Substitutions in an antibody Fv against the UPF0434 protein KS4_02200

The surface covered by this antibody centred on a short helix near the N-terminus of KS4_02200, a UPF0434 protein from Planctomycetota. Together with neighbouring loops, the helix presented hydrophobic side chains alongside charged ones. All structures and binding effects described here were computed, and none was measured.

Target sequence: MKKTLDPKFLDILVCPITRSKLTMENNHLISQAGGLKYPIRDGIPILLAEQAVMPAEYKSLDDFKAKNNSIIPKII

Starting Fv: VH: EVKLLESGGGLVQPGGSQKLSCAASGFTLSKYWMSWVRQAPGKGLEWIGEISKDGSIINYTPSLKDKFIISRDNAKNTLYLQMSKVRSEDTALYYCARSYIGDLDYWGQGTTLTVSS VL: DIVMTQAAFSNPVTLGTSASISCRSSKSVSLIPNIILLYWYLQKPGQSPQLLIYQLSNRASGVPDRFSSSGSGTDFTLRISRVEAEDVGVYYCAQLLGTPRTFGGGTKLEIK

Here is the predicted structure of the unmutated complex.
Amino acid sequence: MKKTLDPKFLDILVCPITRSKLTMENNHLISQAGGLKYPIRDGIPILLAEQAVMPAEYKSLDDFKAKNNSIIPKII
Amino acid sequence: EVKLLESGGGLVQPGGSQKLSCAASGFTLSKYWMSWVRQAPGKGLEWIGEISKDGSIINYTPSLKDKFIISRDNAKNTLYLQMSKVRSEDTALYYCARSYIGDLDYWGQGTTLTVSS
Amino acid sequence: DIVMTQAAFSNPVTLGTSASISCRSSKSVSLIPNIILLYWYLQKPGQSPQLLIYQLSNRASGVPDRFSSSGSGTDFTLRISRVEAEDVGVYYCAQLLGTPRTFGGGTKLEIK
């Protein structure tokens, strides 16, 4: 038996790095801005910055942030 | 102004069928998940089920899923509840409600279904 | 199914004093640690339910700040400070983590 995330929750959840909406693909959530991936384990979304998987063209989270500053919100 | 108006209630014989409607105004139905909730006389709220924005996902309370069918017609801004094989315990006030970010933020006034004994 | 449990009646309260309404869930209703899918609704006499609190502690639009909600684990409390006559009605807690979504049995607030 496999637990999945209820799709209704996609309206609630946001990417912890970009604050963009998330889409669900297989057993991951993908940020609409930046394409960051987060695992879903036992139906629980692991929305932590340190758990983000970068698209392959980025070497690290810092590399991603440096190249994508415009989609990372600032705290005012 | 956001409004939801249920209709189609009334008196029904046991074993019969009924279709309830929920007319939405003041917002675009297709942008929201929608729910049906009922309340038997003198009793609490019972969640019946919900339907996704485009109708592709429909969830029910398990004991009700073989009796009730939720549907929507987004072109008519209308939500439906088809009931079959009704029994006296289905006598209730039936509400539709809009879901915004997981909550039920607007409710209709309800329509009463009475199943004769 | 996640069962939501409430007492049917609150202790009657004097106008202007505080009231508390308890709700217990049979399982956690946390989606992630900072998003708890616990909701409060008020049904005033003869009216449809209205949303008071969403996601544990956020007041819905137009709800006075004398309403507050808190909780941890499976125990939740709605607190009403300075109770007014218009607060009379039945208060329902609800969870939206599990399918089916479920309501508590409702707690009737009474003024003495």

Numbering runs sequentially along each chain rather than following an antibody scheme, and residues without a heavy-chain or light-chain label belong to the target. At the start, the heavy chain met target Pro7, Lys8, Asp11 and Ile12, while the light chain covered Phe9, Ile12, Leu13 and Pro45 and made polar contacts with Asp6. Each round was built on, and compared with, the best design so far, called the working design.

Round 1 made the light-chain substitution R101L in CDR-L3, where the arginine formed a salt bridge with target Asp6 but sat near the like charge of Lys8. Predicted binding was essentially unchanged, so the starting design stayed. The leucine only grazed Lys8, while heavy-chain Trp33 lost its contact with Pro7 and heavy-chain Ser99 its hydrogen bond to Lys8. Relief from repulsion may have offset the lost attractions.

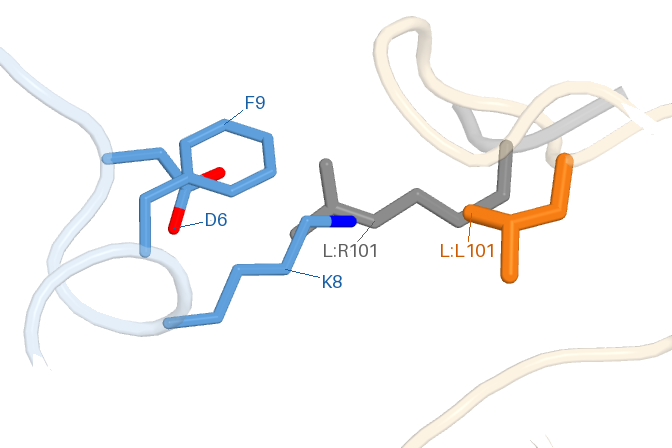
Light-chain R101L beside target Asp6, Lys8 and Phe9, with the old side chain gray, the new one orange and target residues blue. Each close-up shows one of several predicted models, with close polar atoms joined by dashes; some don't hold up in repeat predictions, and the text doesn't count them.

Round 2 combined heavy-chain E50G and K53E in CDR-H2. The glutamate had formed a salt bridge with target Lys8, close to Asp6, and the lysine another with Asp11. The variant scored far below the working design and could not be placed reliably on the target. Removing both bridging side chains and pointing an acid toward Asp11 probably spoiled the charge match, though the two effects could not be separated.

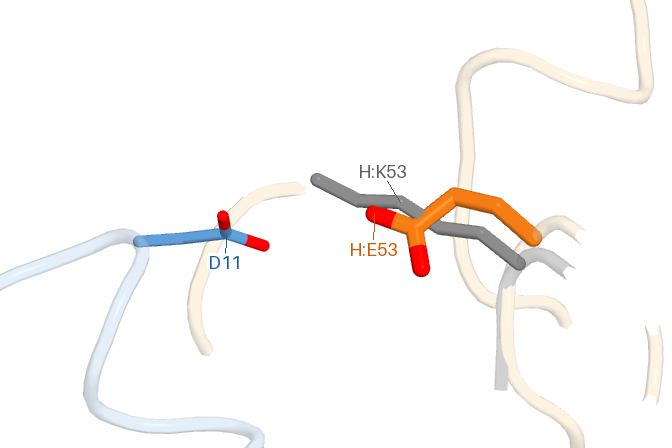
Heavy-chain K53E near target Asp11, with the variant laid onto the earlier design's pose.

In round 3, light-chain L31P replaced a CDR-L1 leucine that rested against target Phe9 and Leu13. Computed binding went down sharply, and no dependable bound arrangement emerged. Proline has less reach than leucine and restricts the backbone, so it may have both uncovered the hydrophobic patch and bent the loop.

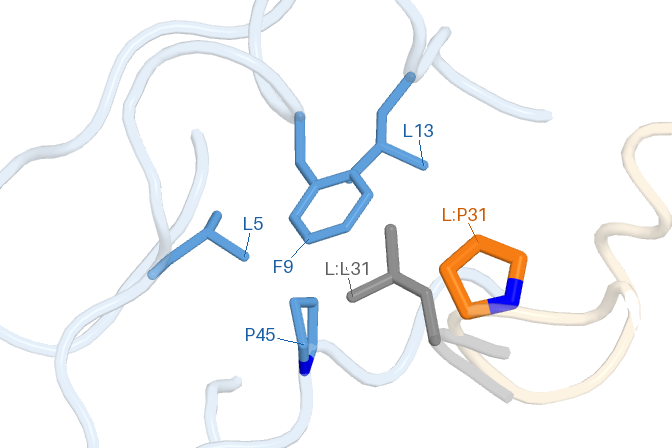
Light-chain L31P with target Leu5, Phe9, Leu13 and Pro45.

Round 4 changed the same leucine over Phe9 and Leu13 with light-chain L31S, and added light-chain Q55V at a CDR-L2 glutamine that skimmed Ile12. This was a much poorer predicted binder, with an uncertain position on the target. A small, polar serine would cover the patch badly, although the valine may also have contributed.

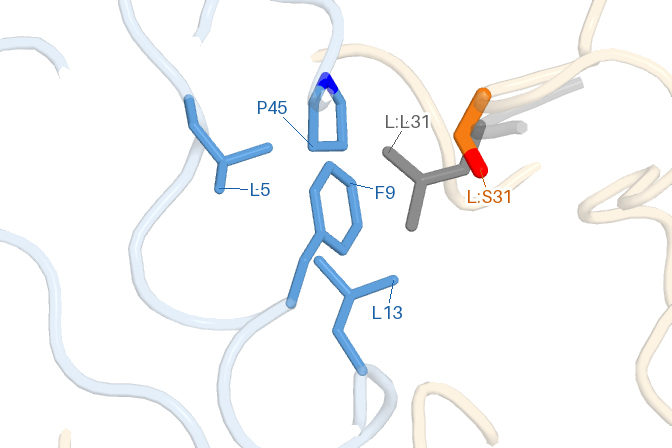
Light-chain L31S with target Leu5, Phe9, Leu13 and Pro45, the variant laid onto the earlier design's pose.

Round 5 introduced heavy-chain I101K in CDR-H3, where the isoleucine lay against target Ile12. The variant ranked better and became the working design. The lysine made only faint contact with Asp11 and Ile12, and heavy-chain Glu50 was no longer close to the like charge of Asp6. No salt bridge appeared at the lysine, but a longer-range attraction to Asp11 could explain the gain.

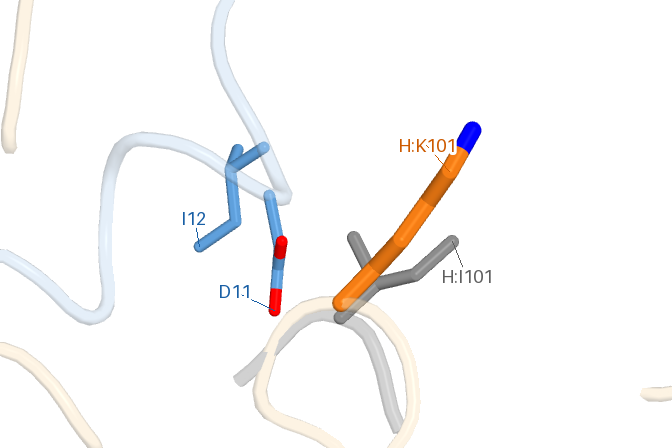
Heavy-chain I101K beside target Asp11 and Ile12.

Round 6 tested light-chain N34D at a CDR-L1 asparagine with no lasting target contact. Computed binding held level, and the working design was kept. The aspartate also stayed clear of the target, presumably too far away for its charge to matter.

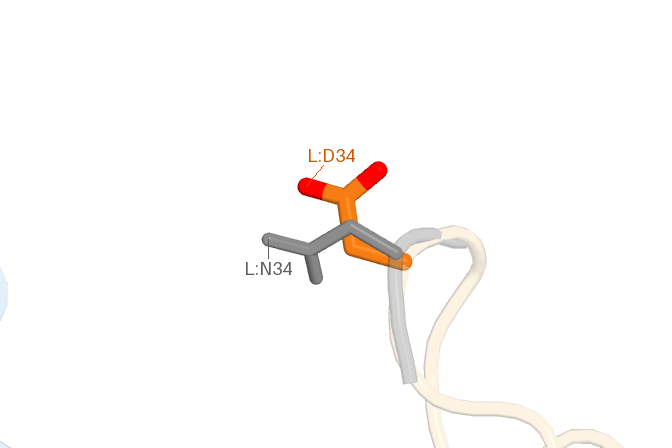
Light-chain N34D, with no target residue close enough to be drawn.

Round 7 paired heavy-chain K53R with light-chain L97R. The lysine bridged to target Asp11 while lying near Lys21, and the CDR-L3 leucine leaned on Phe9. The pair ranked about the same and was not adopted. Heavy-chain Arg53 kept both charge interactions, light-chain Arg97 still lay against Phe9, and light-chain Leu31 gained contact with Pro45. Arginine apparently served both roles, supplying a positive charge at one site and a long hydrocarbon stem at the other.

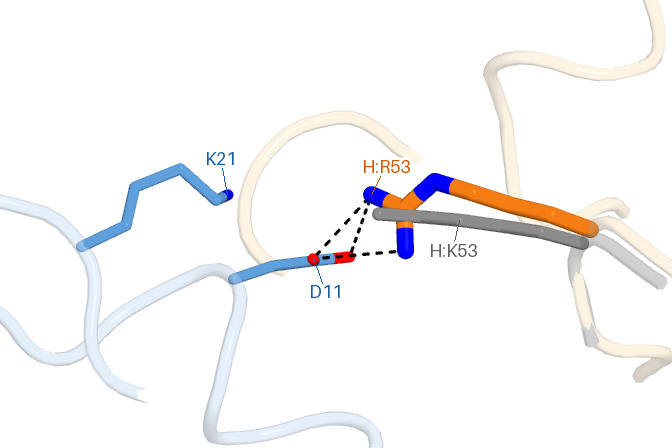
Heavy-chain K53R with target Asp11 and Lys21.

Round 8 brought together heavy-chain E50N, at the salt-bridge partner of target Lys8, and light-chain L31F, at the leucine covering Phe9 and Leu13. Predicted binding was greatly reduced, and the model settled on no trustworthy complex. Asparagine lacks the charge to pair with Lys8, and a rigid aromatic ring may not fit where leucine did. Either could have been responsible.

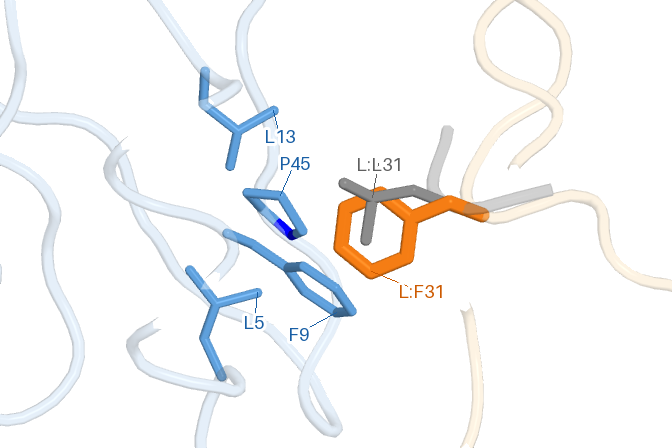
Light-chain L31F with target Leu5, Phe9, Leu13 and Pro45, the variant laid onto the earlier design's pose.

In round 9, heavy-chain K101N replaced the lysine that brushed target Asp11 and Ile12. It scored below the working design, which kept its lysine. The asparagine brushed the same residues, so contacts alone did not explain the drop. Lysine had now outranked both a hydrophobic and a neutral polar residue here, suggesting that its positive charge mattered.

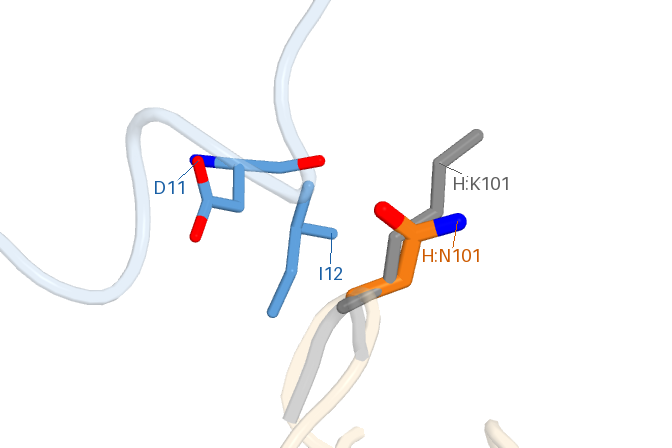
Heavy-chain K101N beside target Asp11 and Ile12.

Round 10 combined heavy-chain W33D with light-chain R101N. The CDR-H1 tryptophan had rested on target Pro7 and Lys8, and the arginine had bridged to Asp6 near Lys8. Predicted binding was about unchanged, and neither substitution was kept. The aspartate sat near the like charge of Asp11, and the asparagine scarcely reached Lys8. Heavy-chain Glu50 gained packing against Lys8, while heavy-chain Ser99 lost its hydrogen bond. The contacts did not explain why losing so large a ring was tolerated.

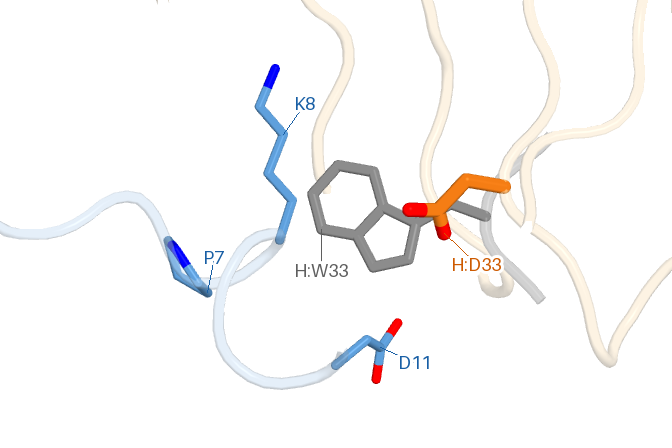
Heavy-chain W33D with target Pro7, Lys8 and Asp11.

Round 11 made light-chain L96V, shortening a CDR-L3 side chain that lay against target Lys8. The variant scored level with the working design and was set aside. Valine only grazed Lys8 and Phe9, and both the heavy-chain Ser99 hydrogen bond and the salt bridge from light-chain Arg101 to Asp6 disappeared. As in rounds 1 and 10, these polar links seemed dispensable.

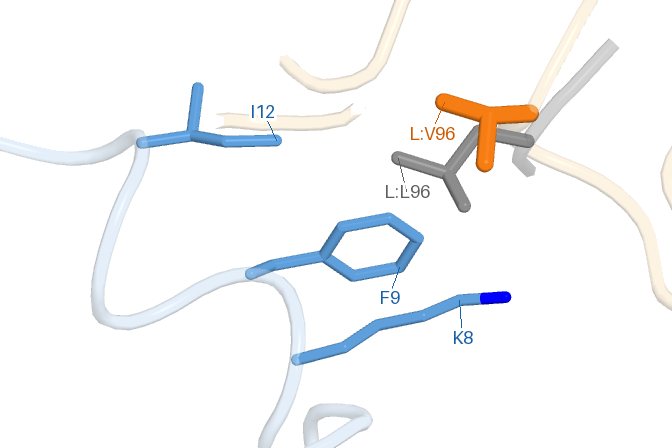
Light-chain L96V with target Lys8, Phe9 and Ile12.

Round 12 joined heavy-chain G102V to light-chain G98D. The CDR-H3 glycine barely reached target Lys8 and Ile12, and the CDR-L3 glycine had no stable contact. Computed binding went up, and both substitutions entered the working design. The valine nestled against Lys8, Phe9 and Ile12, while the aspartate made no regular contact. Heavy-chain Lys101 now packed against Ile12, although heavy-chain Glu50 was again near Asp6. Filling the gap over the helix was the likeliest benefit, but the valine was not tested alone.

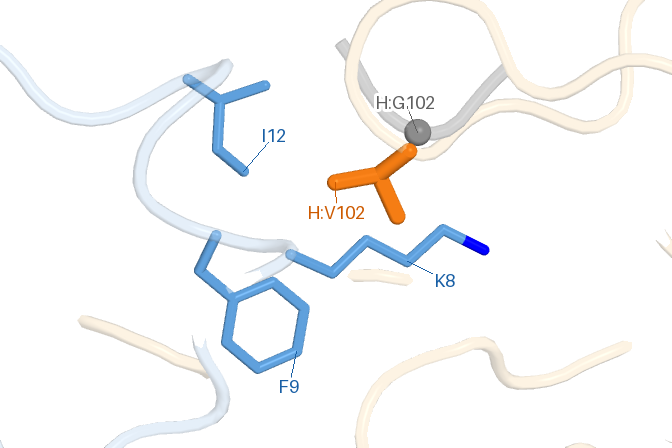
Heavy-chain G102V with target Lys8, Phe9 and Ile12.

Round 13 tested heavy-chain D103A, at a CDR-H3 aspartate with no persistent target contact, together with light-chain I32L, at a CDR-L1 isoleucine touching Pro45. Predicted binding was improved, making this the new working design. The alanine stayed off the target, the leucine still met Pro45, and heavy-chain Trp33 regained contact with Pro7. A subtly better fit or the removal of a negative charge may have helped, but the contacts gave no clear answer.

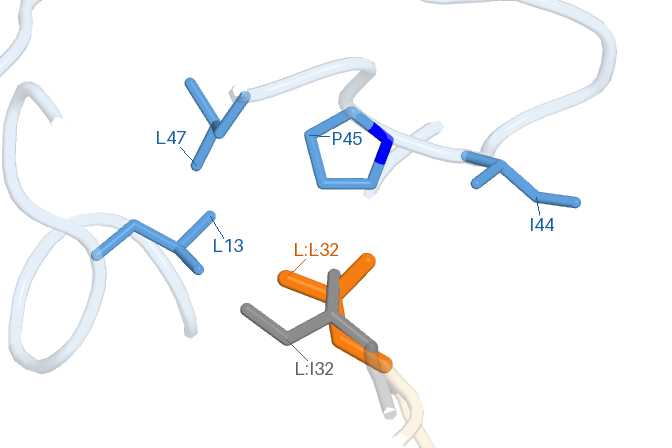
Light-chain I32L with target Leu13, Ile44, Pro45 and Leu47.

Round 14 combined heavy-chain E50Y, at the glutamate paired with target Lys8 and near Asp6, with light-chain L32I, returning the residue on Pro45 to isoleucine. The variant ranked far worse. The tyrosine hydrogen-bonded to Asp6 and packed against Asp6 and Lys8, and the isoleucine kept the Pro45 contact. Since earlier working designs had accommodated that isoleucine, the lost salt bridge was the stronger suspect, though the reversal may have added to the drop.

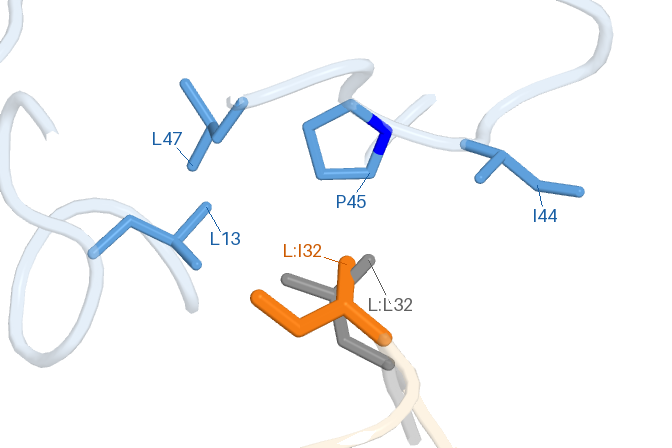
Light-chain L32I with target Leu13, Ile44, Pro45 and Leu47.

Round 15 made light-chain I35V and D98A. By then the CDR-L1 isoleucine only skimmed target Ile12 and Leu13, and the aspartate lightly touched Lys3. Computed binding stayed about the same, so the working design stood. The valine kept a faint contact with Ile12 and the alanine had no steady partner. Both sites seemed peripheral, which fitted the idea that heavy-chain Val102 had driven the gain in round 12.

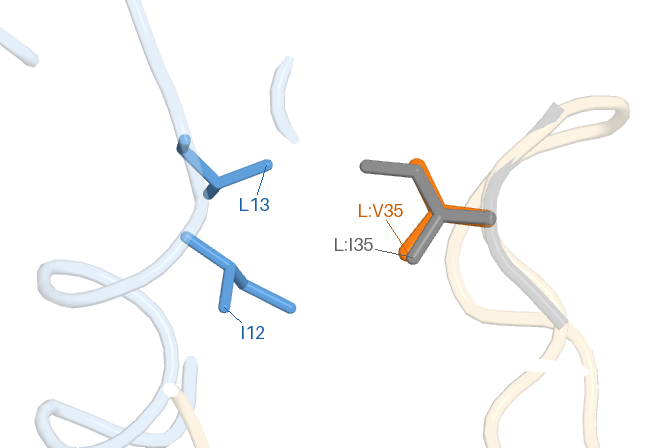
Light-chain I35V with target Ile12 and Leu13.

Round 16 paired heavy-chain S99G and V102E in CDR-H3, where the serine hydrogen-bonded to target Lys8 and the valine covered Phe9 and Ile12. The result was a far poorer predicted binder. The glycine made no lasting contact, while the glutamate pressed against Lys8, Phe9 and Ile12 near the like charge of Asp11. Heavy-chain Glu50 gained packing on Lys8, and heavy-chain Trp33 lost Pro7. An acid against hydrophobic residues and beside another acid was the probable cost, though glycine may also have loosened the loop.

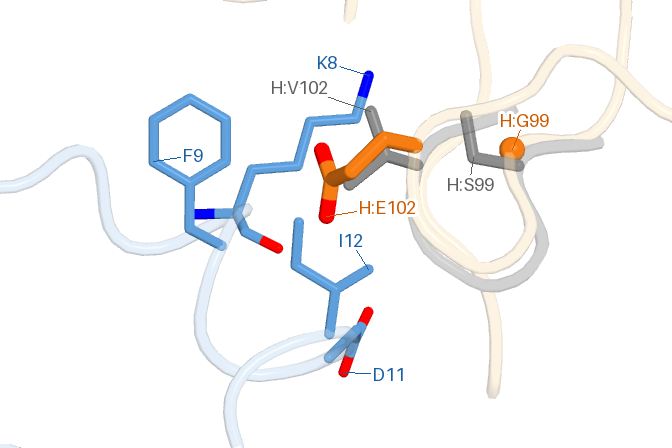
Heavy-chain V102E and S99G with target Lys8, Phe9, Asp11 and Ile12.

The best design overall came from round 13, carrying heavy-chain I101K, G102V and D103A and light-chain I32L and G98D. It ranked far better than the start, and its interface was predicted with confidence.

Final Fv: VH: EVKLLESGGGLVQPGGSQKLSCAASGFTLSKYWMSWVRQAPGKGLEWIGEISKDGSIINYTPSLKDKFIISRDNAKNTLYLQMSKVRSEDTALYYCARSYKVALDYWGQGTTLTVSS VL: DIVMTQAAFSNPVTLGTSASISCRSSKSVSLLPNIILLYWYLQKPGQSPQLLIYQLSNRASGVPDRFSSSGSGTDFTLRISRVEAEDVGVYYCAQLLDTPRTFGGGTKLEIK

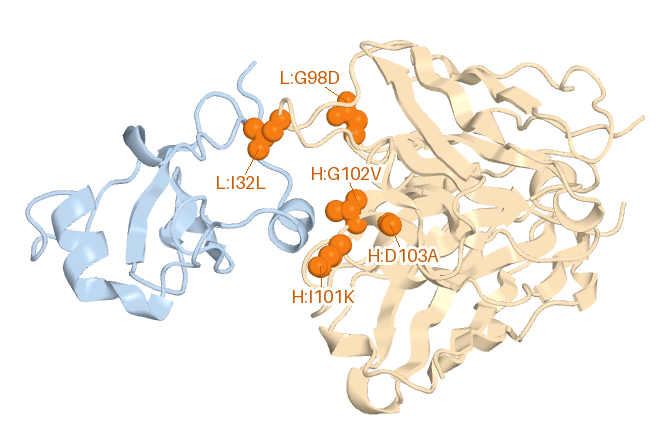
The final complex, with the target pale blue, the binder pale orange and side chains that differ from the start shown as orange spheres.

On this target, the predictions favored aliphatic cover for Phe9, Ile12 and Pro45, supplied by light-chain Leu31, Leu32 and Leu37 and heavy-chain Val102. Around that cover they favored matching charges: glutamate at heavy-chain 50 for Lys8, lysine or arginine at heavy-chain 53 for Asp11, and lysine at heavy-chain 101 near Asp11 and Ile12. Light-chain 34, 35, 96, 97, 98 and 101 tolerated the replacements tried, as did heavy-chain 33 in one pairing.

The predictions argued against replacing light-chain Leu31 or heavy-chain Glu50, and against acids at heavy-chain 53 or 102, although among these only light-chain L31P was tested alone. The favored binder kept a close hydrophobic fit over the helix, with a negative charge facing Lys8 and positive charges facing Asp11.